An exposed β-strand edge poses a particular chemical problem. Its backbone amides and carbonyls already hydrogen-bond with water, so a binder has to replace that water with well-aligned partners while suiting the greasy and charged side chains nearby. The target here was an adhesin from Gemella, possibly a single domain of it. All structures were computed, as was every verdict on whether binding rose, fell or held, and none was measured.

Target sequence: GARVTNKKIVSSLQTTVEADGQSSTAEKSAEVTENKDGVNVVDTIHYKGLIPKQKYEVVGILYEVKDGKLVDPNKPITISNGTGEYTVSDSGEGEWKLNFGKIDGVEARKSYVVYEEVTSVENLVDTDNDGNPDKKHEVEHKDPKDKSQTFVVKP

Starting minibinder, 68 residues: QEVIQISGGTKRQKDSIARILREILSEEDFKEVIKELEKMNGEPKEFEVKDKDGEPLILRVRFRKEKQ

Predicted complex (target, then binder):
Amino acid sequence: GARVTNKKIVSSLQTTVEADGQSSTAEKSAEVTENKDGVNVVDTIHYKGLIPKQKYEVVGILYEVKDGKLVDPNKPITISNGTGEYTVSDSGEGEWKLNFGKIDGVEARKSYVVYEEVTSVENLVDTDNDGNPDKKHEVEHKDPKDKSQTFVVKP
Amino acid sequence: QEVIQISGGTKRQKDSIARILREILSEEDFKEVIKELEKMNGEPKEFEVKDKDGEPLILRVRFRKEKQ
């Protein structure tokens, strides 16, 4: 049956970014050389605790970051919902890739962070415990200090 | 003048982008942009709009073309 509960579903996203094929790690931002034709960005999402076999929408949001803070949280560089279909594995744990494609407007000597929002297509959460889901399951990863989600552009 | 790029999937997946744009754009421009996004199929388009503070910005939109 549907996952119906009046308790929080315990979920997490752990993510890495590739910029022009250069990958981040938990300890180090990805590094890419400035390219006038744009930078190809791919976000890999390792999810846990999502509802098995359900479909989710995934959106990535790219922001400039400086000193561990977004430069302007109201001015993302790019918003992309990718081109994949995002179906949760039988275990509720797995991996998805969100491909931004080529991104214009990234500049040498600046850093950029990817935020993710993951939202179920169907209502899967029962907030009033009446046995009927009334809310979509939402999970996000928004940490401006997460080096695994950051790339730095070099001259 | 600020530029925000919007890219990715098809019009079937636009709800996630709409949620984000609602937080950024003036209400008037949000409604107009969403109406136009519903009509688009693969053609790039720029919108001259205002954010919630009335400051101008450009949305540069490039969705993938659907062949249905």

In the starting model, the binder's first strand paired with the backbone of target I77, I79 and N81. Its first helix lay across the target's hydrophobic V59, I61 and I79, close to the acidic E57 and E117. This design was the initial lead, and each mutant was made from the current lead and compared with it.

The first mutant changed S to M at position 7 and G to Y at position 8, and it ranked higher. Both positions lay in the binder's first strand. M7 kept the backbone hydrogen bonds to target I79, S80 and N81, while Y8 only grazed target N81. Nearby, binder I6 replaced I4 against target I79, and binder T10 gained backbone hydrogen bonds to target N81 and G82. Tyrosine favors a strand conformation more than glycine does and may have steadied this segment, though neither substitution was tested alone. Both were carried forward.

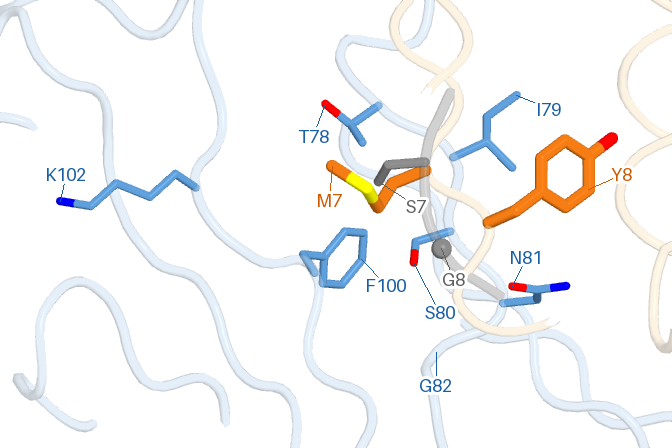
S to M at position 7 and G to Y at position 8, with old side chains in gray, new ones in orange and target residues, including I79, S80 and N81, in blue. The close-ups each come from a single predicted structure, whose polar contacts are dashed; some don't hold up in repeat predictions, and the text doesn't count them.

Changing I to A at position 6 and G to A at position 9 was predicted to be strongly deleterious. The shorter A6 hardly reached target I79, which isoleucine had covered. In the loop after the strand, A9 lost glycine's backbone hydrogen bonds to target N81 and G82, and binder T10 lost its own. Reduced hydrophobic burial and a distorted loop could each have contributed.

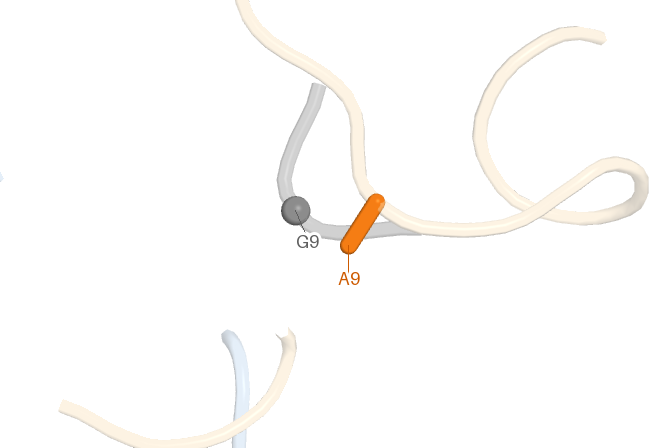
G to A at position 9, with the old binder overlaid on the new pose and no target residue near enough to draw.

A mutant with I to Q at position 4 and I to K at position 20 ranked far lower. In the current lead, strand residue I4 rested on target P76, and helix residue I20 on target V59, I61 and I79. The mutant could not be placed reliably, so its contacts were unknown. Burying an amide or a charge against these nonpolar surfaces would plausibly have been costly.

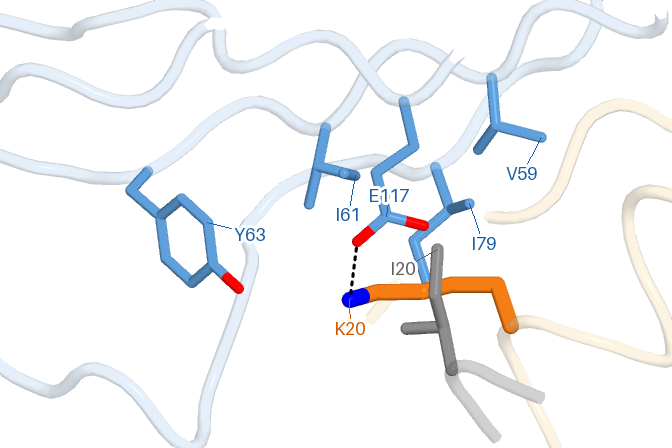
I to K at position 20, with target V59, I61, Y63, I79 and E117.

Q to E at position 5, together with I to Q at position 6, was expected to hurt. Binder Q5 had paired with the backbone of target I77 and I79 while its side chain hydrogen-bonded to target T78 and the backbone of D104. Neither new residue held a stable contact, the binder shifted, and its M7 came unpaired from target I79. Glutamate may have been unwelcome beside the acidic D104, and glutamine was probably a poorer partner than I6 for target I79.

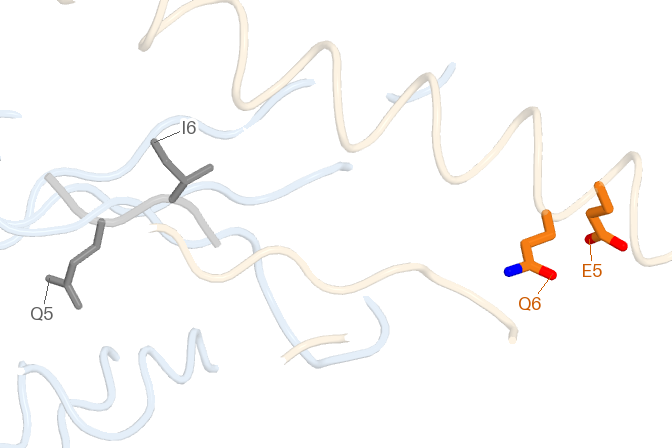
Q to E at position 5 and I to Q at position 6, with the old binder overlaid on the new pose and no target residue within drawing range.

The pairing of Q to R at position 5 with G to K at position 9 was computed to be unfavorable. R5 preserved the strand pairing and formed a salt bridge with target D104, but gave up glutamine's side-chain hydrogen bonds. K9 leaned on target T83, while the loop's backbone bonds to target N81 and G82 disappeared. The added charge pair apparently did not make up for these losses.

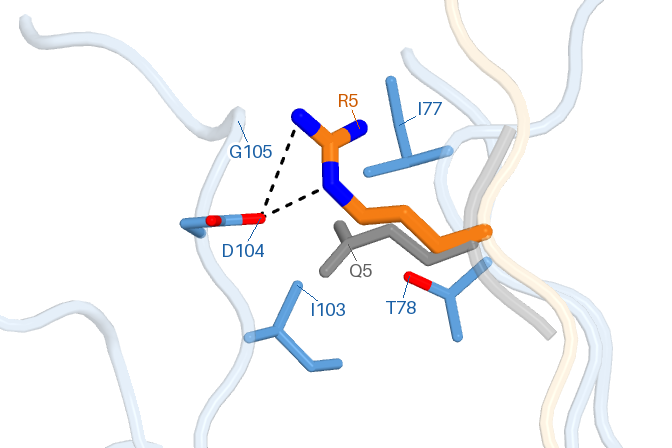
Q to R at position 5, with target I77, T78, I103 and D104.

Predicted affinity was lower with E to Q at position 2 and G to L at position 9. Near the binder's N terminus, Q2 lay against target K75 just as glutamate had. L9, however, lost the backbone bonds to target N81 and G82, and binder I6, M7 and T10 also shed contacts. This pointed toward the loop, although removing a negative charge beside target K75 could also have mattered.

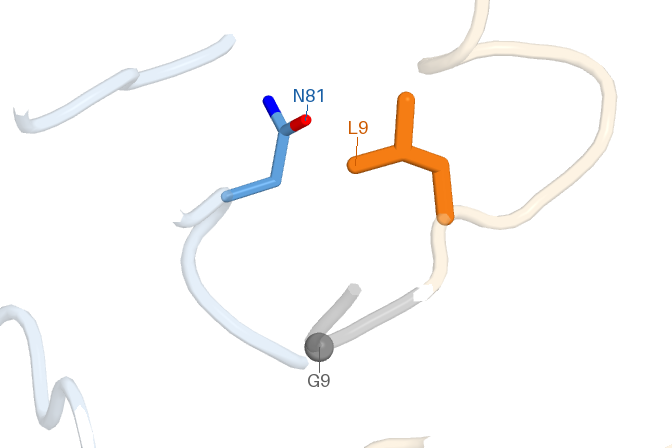
G to L at position 9, with target N81 and the old binder superimposed on the new pose.

With R to L at position 19 and R to Y at position 64, the design ranked far lower. Helix residue R19 had formed a salt bridge with target E117, and loop residue R64 had lain against target T83, N99 and G101. No trustworthy binding geometry emerged for the mutant. Removing positive charge may have weakened its attraction to the site, but the contacts could not show which substitution mattered.

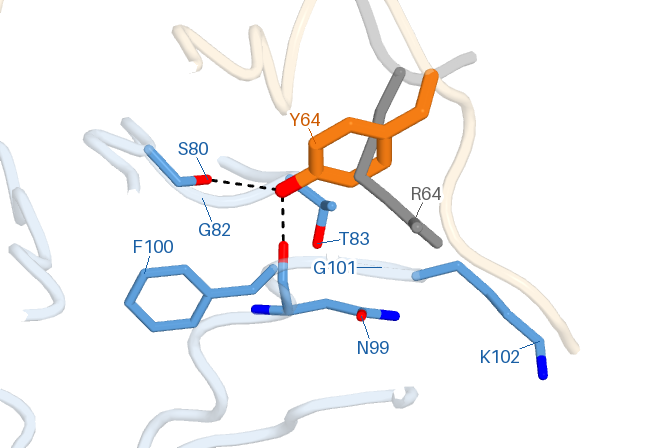
R to Y at position 64, with target S80, T83, N99, F100 and G101.

M to S at position 7, combined with E to R at position 23, was predicted to be beneficial. The restored serine kept the strand's hydrogen bonds and fitted against target S80. On the helix, E23 had merely brushed target N74, whereas R23 made a salt bridge with target E117, despite the like charge of target K142 nearby. Binder R62 and R64 also gained hydrogen bonds to the target. Better charge pairing was a plausible cause, but the serine's share could not be separated. This mutant became the current lead, carrying S7, Y8 and R23.

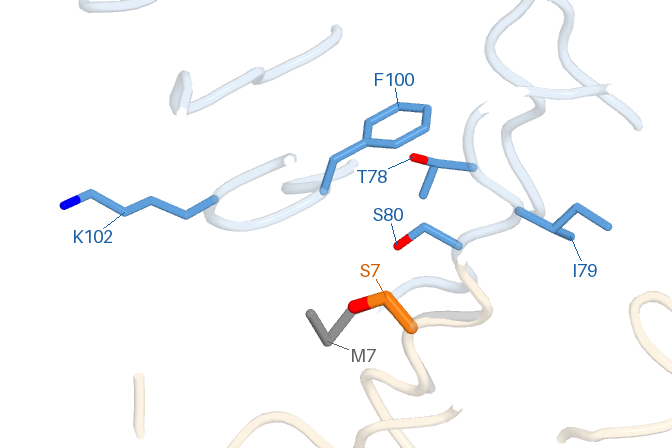
M to S at position 7, with target T78, I79, S80, F100 and K102.

Substituting Q to S at position 5 and Y to N at position 8 was expected to hurt badly. S5 kept only the backbone pairing with target I79, losing glutamine's hold on target I77, T78 and D104. N8 made no lasting contact, and binder S7 came unpaired from target N81. The strand seemed to loosen at both ends, consistent with serine's short reach and asparagine's weak preference for strands.

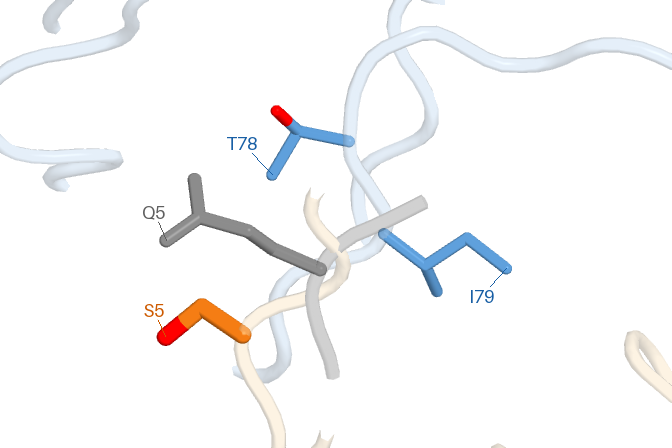
Q to S at position 5, with target T78 and I79 and the old binder overlaid on the new pose.

Predicted affinity was much lower for Y to N at position 8 with I to V at position 24. On the helix, V24 still touched target P76. N8 made more contact than tyrosine had, hydrogen-bonding to the backbone of target N99 and lying against F100. Meanwhile, binder I6 left target I79 and binder G9 lost its bond to target N81. The new contacts may therefore have reflected a strand pulled out of place.

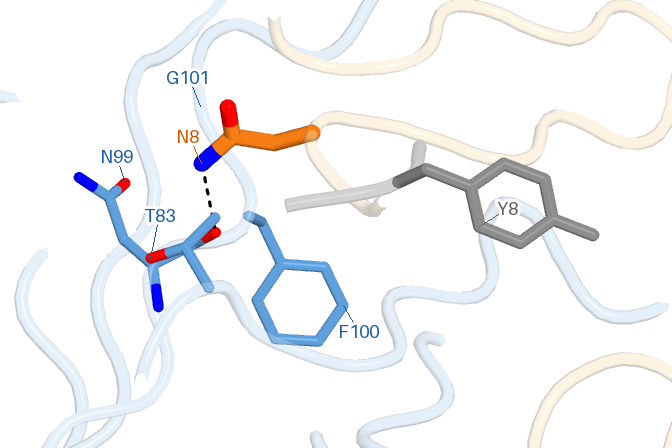
Y to N at position 8, with target T83, N99, F100 and G101 and the old binder superimposed on the new pose.

The mutant carrying I to V at position 20 and R to W at position 64 ranked lower. V20 stayed on target V59, I61 and I79 but no longer reached E117. In the current lead, R64 hydrogen-bonded to target S80 and the backbone of N81, N99 and F100, whereas W64 simply rested on target T83 and N99. An indole probably could not replace a guanidinium group, which donates hydrogen bonds in several directions.

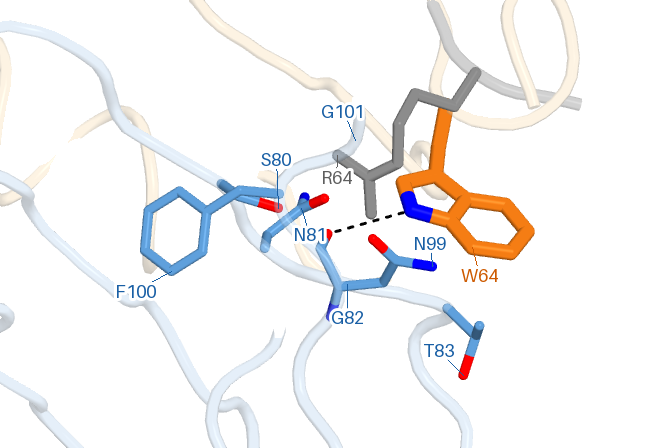
R to W at position 64, with target S80, N81, T83, N99 and F100.

Q to S at position 5 and G to F at position 9 were together computed to be highly unfavorable. This time S5 stayed paired with target I77 and I79, though it again lost target D104. Both F9 and its neighbor T10 lost their backbone bonds to target N81. Every replacement of G9 had broken these bonds, suggesting that the loop relied on glycine's small size or backbone freedom.

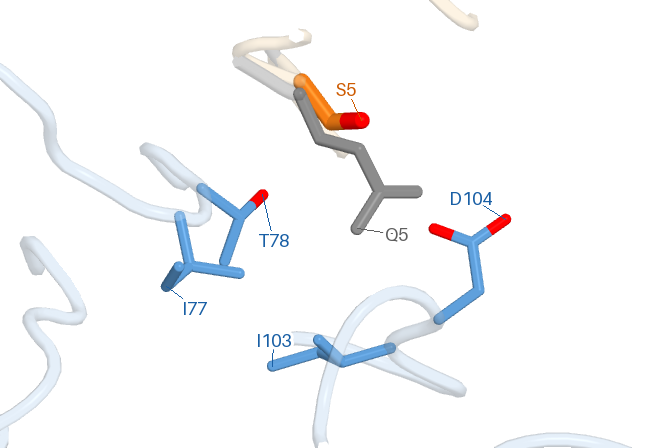
Q to S at position 5, with target I77, T78, I103 and D104.

Combining Y to N at position 8 with I to V at position 20 gave a mutant that ranked far lower. N8 again bonded to the backbone of target N99, while binder S7 and G9 lost their bonds to target N81. V20 kept its hydrophobic partners but fell short of target E117. Every N8 mutant had lost hydrogen bonding to N81, which cast suspicion on asparagine, although it was never tested alone.

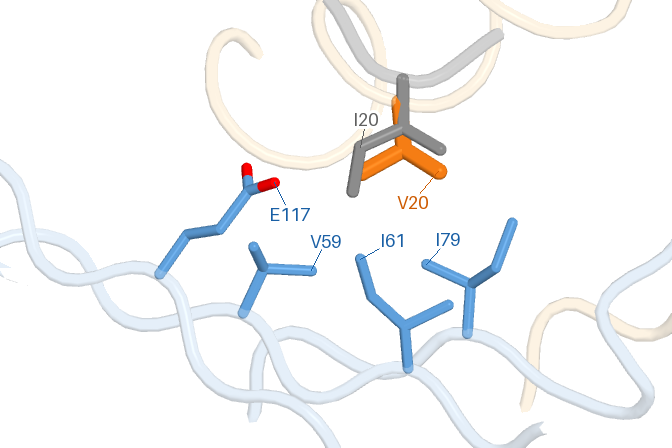
I to V at position 20, with target V59, I61, I79 and E117.

For Q to Y at position 5 with Q to D at position 13, the predicted effect was strongly deleterious. Y5 kept the strand pairing and lay against target T78 and D104, but lacked glutamine's side-chain hydrogen bonds. In the loop before the helix, Q13 had touched target E57 and E85 and bonded through its backbone to N81. D13 lost that bond and put a carboxylate near target E57, where repulsion was likely.

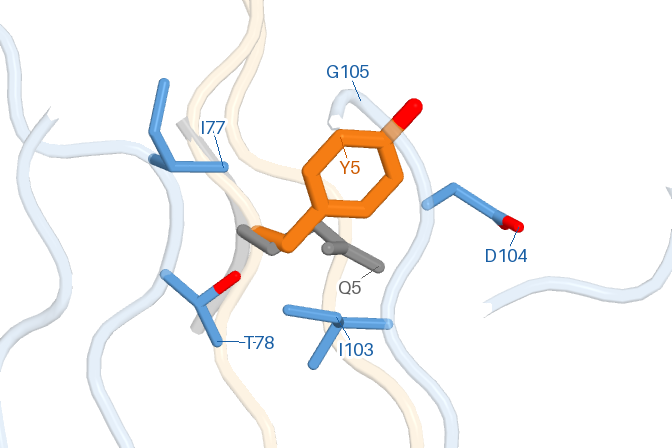
Q to Y at position 5, with target I77, T78, I103 and D104.

D to Y at position 15 plus R to M at position 64 was expected to hurt greatly. On the helix, Y15 settled against target E57, removing a like-charge pairing but also aspartate's salt bridge with target K136. M64 touched target G82, T83, N99 and F100 without any of arginine's hydrogen bonds. Both positions had traded polar interactions for simple packing, apparently a poor exchange.

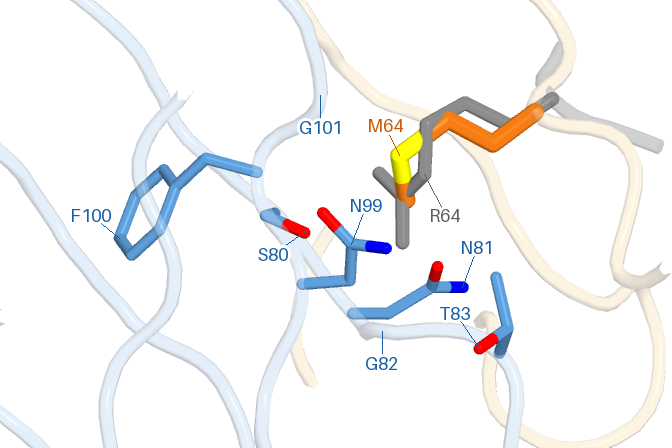
R to M at position 64, with target S80, G82, T83, N99 and F100.

A mutant with Y to H at position 8 and I to H at position 20 ranked much lower. H8, like tyrosine, only skimmed target N81. H20 hydrogen-bonded to target E117 and kept I61 and I79 but lost V59, while binder T10 and S16 lost backbone bonds to target N81 and E57, respectively. A polar ring may have fitted the hydrophobic patch poorly. The contacts at position 8 offered no explanation.

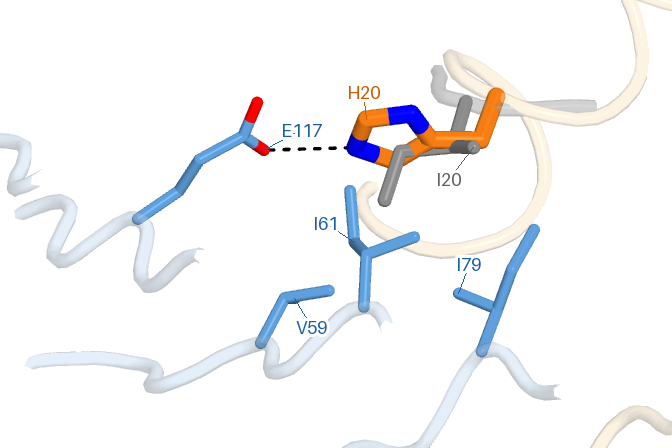
I to H at position 20, with target V59, I61, I79 and E117.

The best design overall came from the eighth mutant. It differed from the start by G to Y at position 8 and E to R at position 23, ranked far higher than the start, and had a confidently predicted interface.

Final sequence: QEVIQISYGTKRQKDSIARILRRILSEEDFKEVIKELEKMNGEPKEFEVKDKDGEPLILRVRFRKEKQ

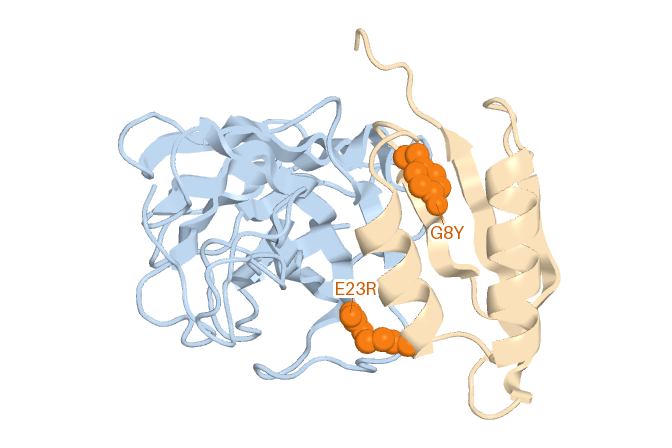
The whole final complex, with the target in pale blue, the binder in pale orange and the side chains that differ from the start as orange spheres.

Because the substitutions came in pairs, preferences at single positions remained inferences. The predictions favored a binder strand paired along target I77 to N81, with glutamine at position 5 to hydrogen-bond to target T78 and D104, and isoleucine at 6 to cover target I79. Position 7 paired through its backbone as either serine or methionine. Tyrosine was favored at 8, despite its scant contact, and glycine at 9.

On the helix, the predictions favored hydrophobic isoleucine at 20 for target V59, I61 and I79, arginines at 19 and 23 near target E117 and T119, and aspartate at 15 for target K136. At 64 they favored arginine as a hydrogen-bond donor. They argued against any side chain at 9, asparagine at 8, polar residues at 4, 6 or 20, acids at 5 or 13, and trading the hydrogen bonds of binder Q5 or R64 for bulk.